# Mutating a nanobody against the toxin RelE

The target is the toxin RelE from Actinomycetes, and the sequence used here may cover only one of its domains. The binder is a nanobody (VHH) of 120 residues.

Target sequence: MTDWKWDYNPSEEYLTAGLPVGVVAEVERIANELAALGRDAETAGSRPEDKPGGLRNFPIFGGRGFIQFLAVPRHECVYICSVVWHG

Starting nanobody: EVQLVESGGRLVRTGGSLRLSCAASGLTFGVIITSWFRQAPGKEREVVADISDTGGRTWHADFVKGRFTISRDNAKNTVYLQMNSLKPEDTAVYYCARHVLTPDGLEKHWGQGTQVTVSS

Structure prediction before any mutation:
Amino acid sequence: MTDWKWDYNPSEEYLTAGLPVGVVAEVERIANELAALGRDAETAGSRPEDKPGGLRNFPIFGGRGFIQFLAVPRHECVYICSVVWHG
Amino acid sequence: EVQLVESGGRLVRTGGSLRLSCAASGLTFGVIITSWFRQAPGKEREVVADISDTGGRTWHADFVKGRFTISRDNAKNTVYLQMNSLKPEDTAVYYCARHVLTPDGLEKHWGQGTQVTVSS
Repeated sequence: MTDWKWDYNPSEEYLTAGLPVGVVAEVERIANELAALGRDAETAGSRPEDKPGGLRNFPIFGGRGFIQFLAVPRHECVYICSVVWHG
Repeated sequence: EVQLVESGGRLVRTGGSLRLSCAASGLTFGVIITSWFRQAPGKEREVVADISDTGGRTWHADFVKGRFTISRDNAKNTVYLQMNSLKPEDTAVYYCARHVLTPDGLEKHWGQGTQVTVSS
């Protein structure tokens, strides 16, 4: 079993600025679950559009927001690249 | 606009070393990973190594492992490929590429390439 990690990209401060603490906690819970999937994270969530690119969306709190992430098997890492919160 | 400029490619003898540079001009926000690819005449472009934007994670293809090392100088926004123990089989055009998150999704941006030629 590979030991995948996750990271914010570009940084935690940038991506979580202005978000409620509970939303940040949920993002990190989802990120941990995605990392636990390892390579299967490449097919988790949904594709944001019909074009190739590898970027995927995962909903927060039933669709009140979502994260965008990229699973990179060569790095054994899930990168959280965007957080959208509608409130 | 972001432009990637590779440099450092030249002719070297078998067993020699080179350091390639990939410098970005303009804004560099949204970069997730930077990769080196190579393409030999008549062959498909293949990934050689890549590095996360923060430099904390790297990967090298098996055919270069132990000989090439990717690295990043965050202060200069430059990614390097140190190439040691070069072989004639390493002869190729080397390309730098970035995966960048934009409002329209994940995009791949390429440099122009730098020629590496390894002689006997």

The site spans strand residues of the target (including K5, D7, L70, V72, C77, Y79 and C81), loop residues (N9, P10, K51, P52, G53 and L55) and the helical Y14, R74 and H75. Numbering is sequential along each chain and follows no antibody scheme. All structures and binding effects here are computed, and none has been tested experimentally.

## 1. F29N + R57I + D104G

Against the starting nanobody, F29N + R57I + D104G is predicted to be deleterious. In CDR1, F29 rests against target P10 and Y14, whereas the smaller, polar N29 finds no lasting partner. In CDR2, I57 keeps the packing against target K5, H75 and C77 and adds Y79, but cannot replace the arginine's salt bridge to target D7. G104 in CDR3 only grazes target K51. The lost aromatic packing may contribute, although no mutation is tested alone.

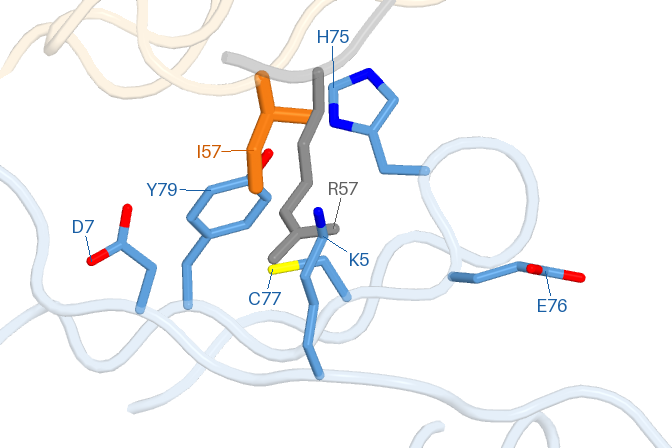
R57I, with the old side chain in gray, the new one in orange, and target residues including K5, D7, H75, C77 and Y79 in blue. Only one of the repeated predictions is pictured each time, with dashes for its possible hydrogen bonds; a bond that most other predictions lack is treated as absent in the text.

## 2. G30I + D53G

G30I + D53G is predicted to be beneficial and becomes the current lead. Binder G30 has no stable contact, but I30 lies against target P10 and Y14, taking over from binder F29. Position 53 only brushes target N9 before and after. Elsewhere, binder L106 gains target L55, and binder I32 loses target Y79. A branched hydrophobic side chain plausibly suits the proline and tyrosine rings, though removing the aspartate may also help. Both mutations are carried forward.

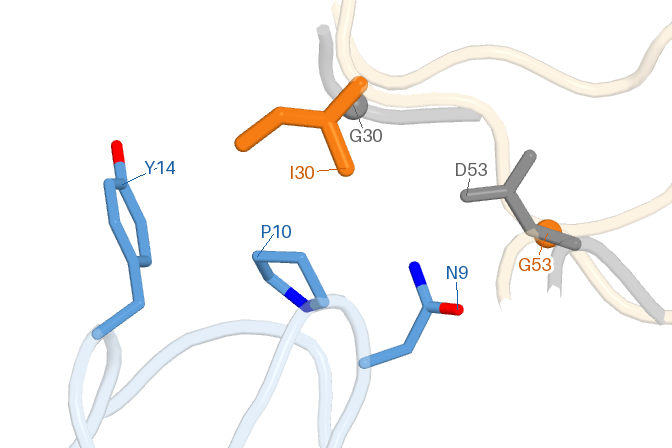
G30I and D53G with target N9, P10 and Y14.

## 3. I32Y + D50E + S52Q

The prediction for I32Y + D50E + S52Q is strongly deleterious. Y32 keeps the packing on target C81, hydrogen bonds to its backbone and reaches N9 and P10. E50 preserves the salt bridge to target R74 and adds a hydrogen bond to H75, while Q52 stays on target Y79 and bonds to the backbone of Y8. Binder V31 loses its backbone bond to target N9, and binder I33 loses target V72. All three side chains grow, so crowding may outweigh the added contacts.

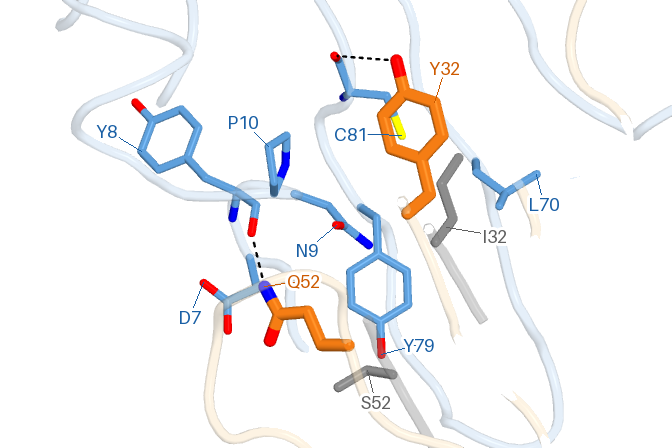
I32Y and S52Q with target Y8, N9, P10, Y79 and C81.

## 4. I33Q + D50E + S52Q

I33Q + D50E + S52Q is also predicted to be strongly deleterious. Binder I33 sits against target V72 and H75, but the polar Q33 hardly reaches H75. E50 again holds target R74 and H75, and Q52 hydrogen bonds to target N9. Losing the hydrophobic contact may hurt. Since variant 3 shares D50E + S52Q, the longer CDR2 side chains are also suspects.

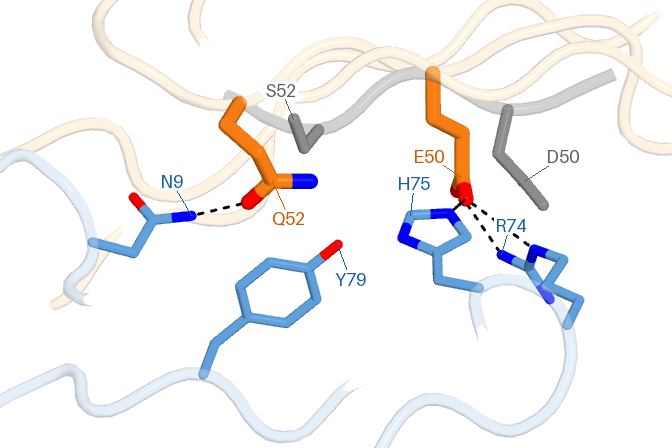
D50E and S52Q with target N9, R74, H75 and Y79.

## 5. T54S + D104G

A deleterious effect is predicted for T54S + D104G. Without the threonine's methyl group, position 54 trades packing on target P10 for a backbone hydrogen bond to N9. Position 104 stays at the fringe, near target K51, and binder R57 loses its salt bridge to target D7. Either mutation could carry the cost.

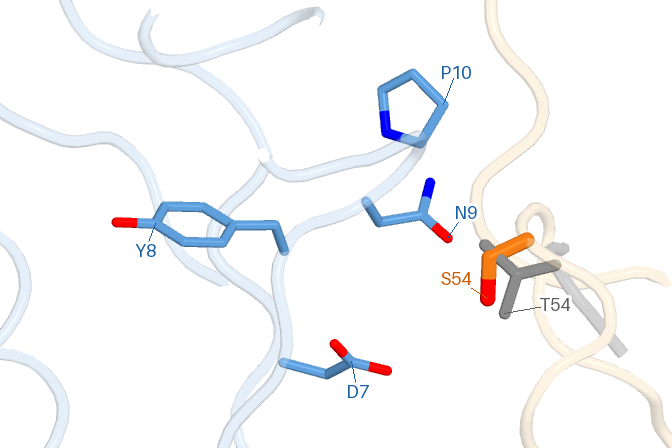
T54S with target D7, Y8, N9 and P10.

## 6. R57I + D104G

R57I + D104G is predicted to be deleterious. I57 retains target K5, C77 and Y79 and gains H75, but gives up the salt bridge to D7. G104, like the aspartate, only skims target K51 and P52. D104G is common to variants 1, 5 and 6, so a more flexible CDR3 is a possible cause alongside the lost charge pair.

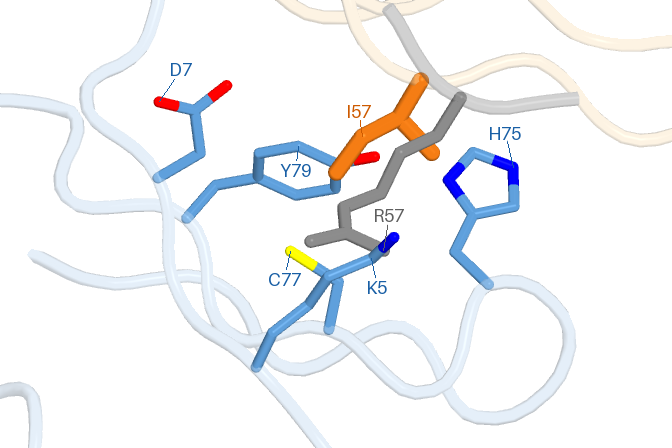
R57I with target K5, D7, H75, C77 and Y79.

## 7. D104R + G105L

In CDR3, D104R + G105L is predicted to be deleterious. R104 loses the aspartate's faint contact with target K51 and P52, and position 105 merely exchanges a glancing touch on P52 for one on K51. These contacts explain little, though a positive charge near the target lysine could be unfavorable.

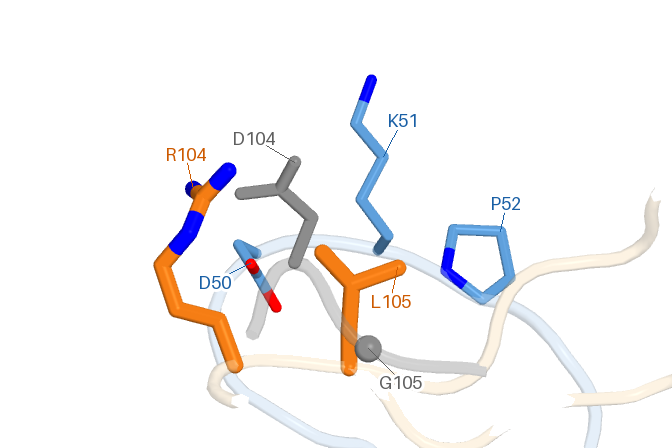
D104R and G105L with the target's D50, K51 and P52.

## 8. V31W + L101F + D104K

For V31W + L101F + D104K, the predicted effect is strongly deleterious. W31 keeps the backbone hydrogen bond to target N9 and gains nothing from its ring. Where L101 grazes target L55 and C81, F101 packs against L55, Q68 and S82. K104 lightly touches target K51. The contacts do not account for so large a penalty; added bulk and the charge reversal are both candidates.

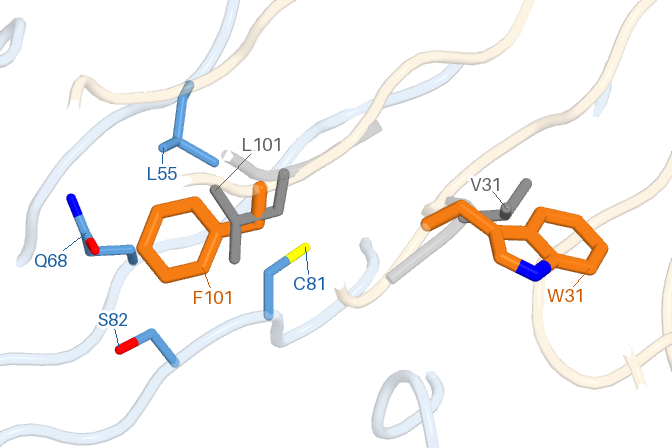
V31W and L101F with target L55, Q68, C81 and S82.

## 9. D50H + W59Q

D50H + W59Q is predicted to be strongly deleterious, and the nanobody cannot be placed reliably on the target. In the current lead, D50 forms a salt bridge with target R74 and touches H75, while W59 lies against R74. A carboxylate and an aromatic ring are natural partners for arginine, so removing both probably dismantles an anchor.

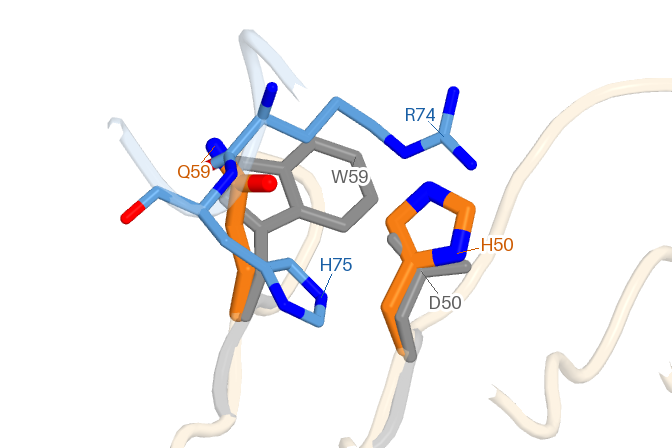
D50H and W59Q, overlaid on the current lead's pose, with target R74 and H75.

## 10. D50V + R57E + W59D

A strongly deleterious outcome is predicted for D50V + R57E + W59D. No dependable binding mode emerges, so only the old contacts offer clues. The mutations remove the same acid and ring from target R74, and put a negative charge where R57 pairs with target D7, which would be expected to repel.

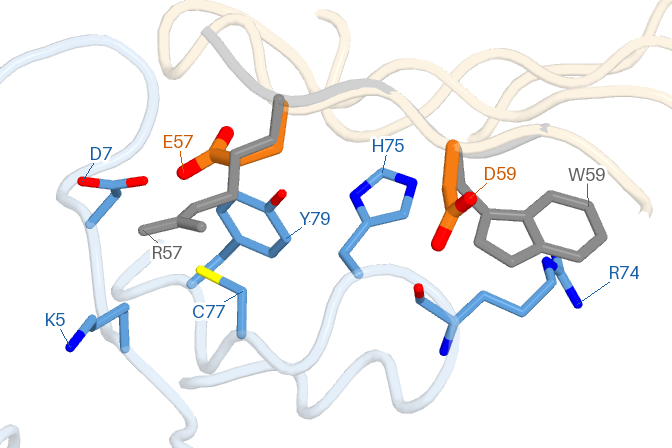
R57E and W59D, overlaid on the current lead's pose, with target K5, D7, R74, H75 and Y79.

## 11. V31E + G105R

V31E + G105R is predicted to be deleterious. E31 keeps the bond to target N9, which runs through the binder's backbone. G105 barely meets target P52, whereas R105 presses against K51 and brings like charges together. That repulsion may explain the result, though a cost from E31 is not excluded.

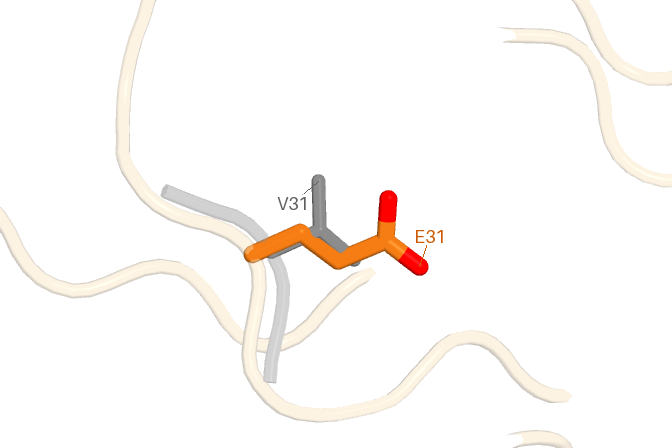
V31E, with no target residue near enough to be drawn.

## 12. I32E + R57L

The pair I32E + R57L is predicted to be strongly deleterious, leaving the arrangement of the complex uncertain. In the current lead, I32 covers target C81, and R57 pairs with target D7 while lying along K5, C77 and Y79. Burying a carboxylate at position 32 is the likelier problem, because variants with a similarly aliphatic isoleucine at 57 still dock.

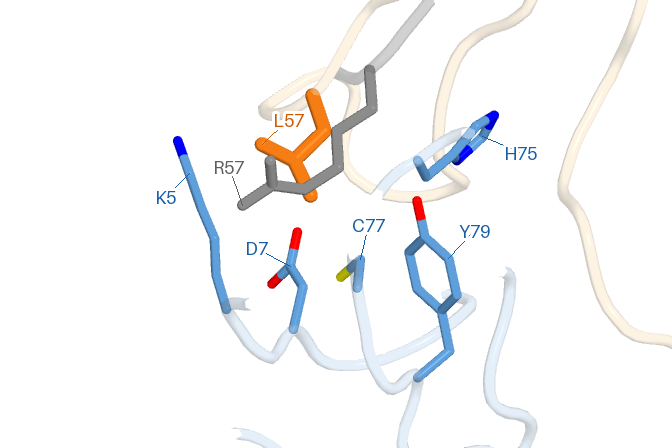
R57L with target K5, D7, H75, C77 and Y79.

## 13. I33L + R57N + D104T

I33L + R57N + D104T is predicted to be neutral, and the current lead stands. L33 loses the packing on target V72 and only brushes R74 and H75, while T104 has no persistent contact. N57 replaces the salt bridge with hydrogen bonds to target K5, D7 and Y79, and rests on H75. Gains and losses may cancel, but neither binder R57 nor D104 appears indispensable.

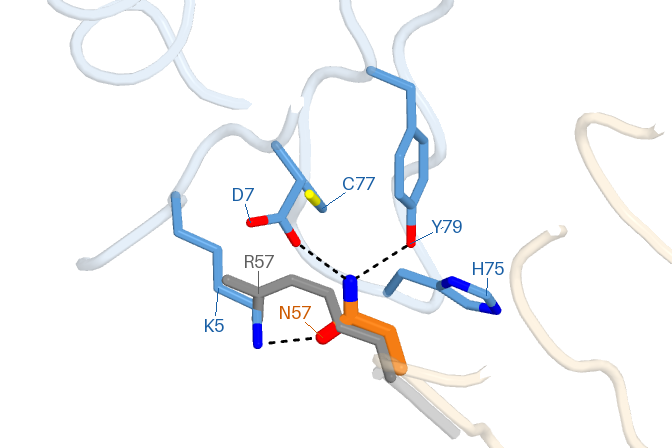
R57N with target K5, D7, H75, C77 and Y79.

## 14. S35E + S52Q + R57W

The prediction for S35E + S52Q + R57W is deleterious. E35 turns a marginal contact with target R74 into a salt bridge. Q52 leaves target Y79 and hydrogen bonds to N9, while W57 lies on target H75 and Y79 without the arginine's links to K5, D7 and C77. The nanobody shifts, and binder I33 and D50 lose their packing on target V72 and H75, respectively. The larger side chains may push it out of a better fit.

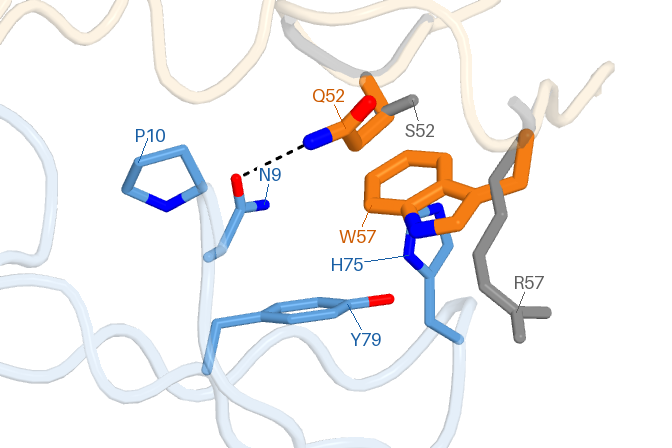
S52Q and R57W, with the current lead overlaid on the variant's pose, beside target N9, P10, H75 and Y79.

## 15. I32L + D50Q

I32L + D50Q is predicted to be strongly deleterious and yields no trustworthy model of the complex. Leucine reshapes the side chain that meets target C81, and neutral glutamine cannot form the salt bridge to target R74. Together with variants 9 and 10, this points to a need for the acid at binder position 50, though it is never mutated alone.

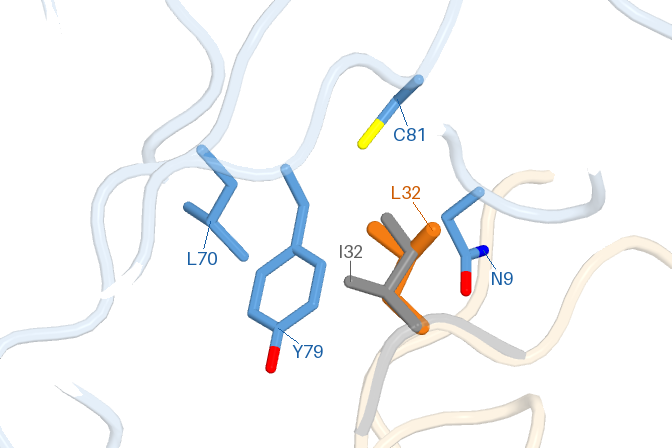
I32L, overlaid on the current lead's pose, with target N9, L70, Y79 and C81.

## 16. R57W + D104Y

With R57W + D104Y, the predicted effect is strongly deleterious, and no convincing placement is found. Tryptophan removes the salt bridge to target D7, and tyrosine adds bulk where D104 skirts target K51 and P52. W57 also accompanies the shift in variant 14, so its rigid ring may fit poorly, but Y104 could share the blame.

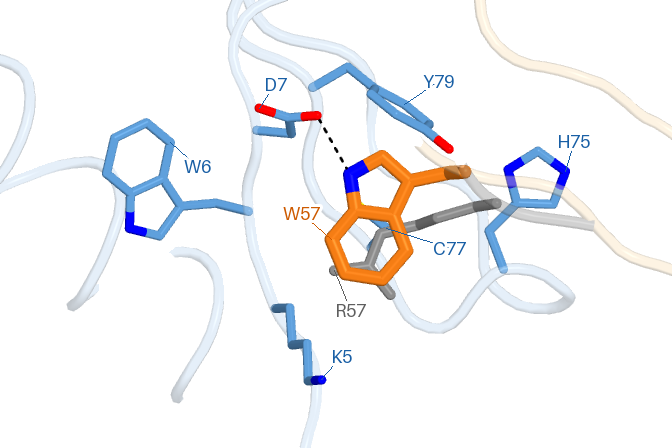
R57W with target K5, D7, H75, C77 and Y79.

## 17. S52A + T54S + R57I

S52A + T54S + R57I is predicted to be beneficial and becomes the current lead. A52 keeps the packing on target Y79 without a hydroxyl. S54 leaves target P10, hydrogen bonds to D7 and makes a backbone bond to N9. I57 gives up target K5 and D7 and lies against H75, C77 and Y79. Another backbone bond to target N9 passes from binder V31 to I32, and binder W59 gains target H75.

T54S and R57I each appear in deleterious variants, but always with D104G. They may complement each other here, with serine satisfying target D7 once the arginine is gone. S52A or the retention of D104 could equally explain the difference.

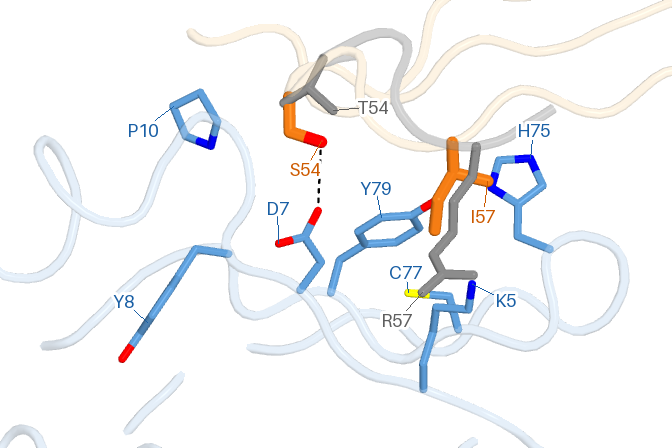
T54S and R57I with target D7, P10, H75, C77 and Y79.

## What the predictions favor against RelE

The best design is variant 17, carrying G30I + S52A + D53G + T54S + R57I. It is predicted to be far better than the starting nanobody, and its interface is modelled with confidence.

Final nanobody: EVQLVESGGRLVRTGGSLRLSCAASGLTFIVIITSWFRQAPGKEREVVADIAGSGGITWHADFVKGRFTISRDNAKNTVYLQMNSLKPEDTAVYYCARHVLTPDGLEKHWGQGTQVTVSS

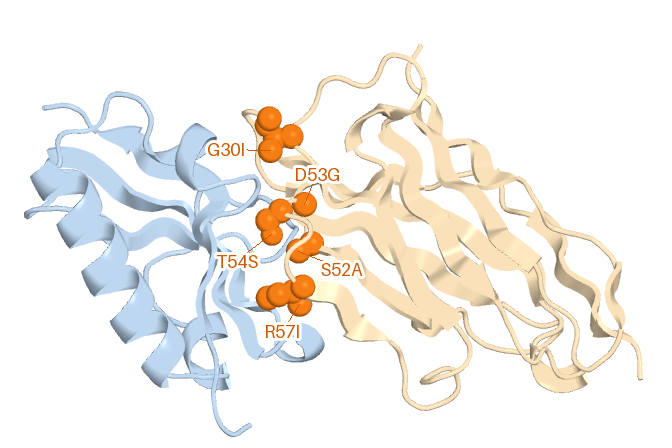
The whole final complex, with the target in pale blue, the binder in pale orange and the side chains that differ from the start as orange spheres.

The predictions favor an acid at binder position 50, preferably aspartate, and an aromatic ring at 59. Both engage target R74 and H75, with the binder's framework V47 also against R74. Aliphatic side chains suit most of the remaining site: binder I30 on target P10 and Y14, I32 on target N9 and C81, I33 on target V72, and L106 on target G53, L55 and L70. In CDR2, the favored combination is a small residue at 52 against target Y79, a serine at 54 bonding to target D7, and an isoleucine at 57 across target H75, C77 and Y79.

The predictions disfavor variants that remove the acid at binder position 50, put a charge at 32, enlarge 52, place tryptophan at 57, or bring positive charge near target K51. Glycine at 104 is also suspect. Extra contacts from larger side chains often come with a worse prediction, so fit seems to matter more than added bulk. Because every variant combines mutations, each of these preferences remains an inference.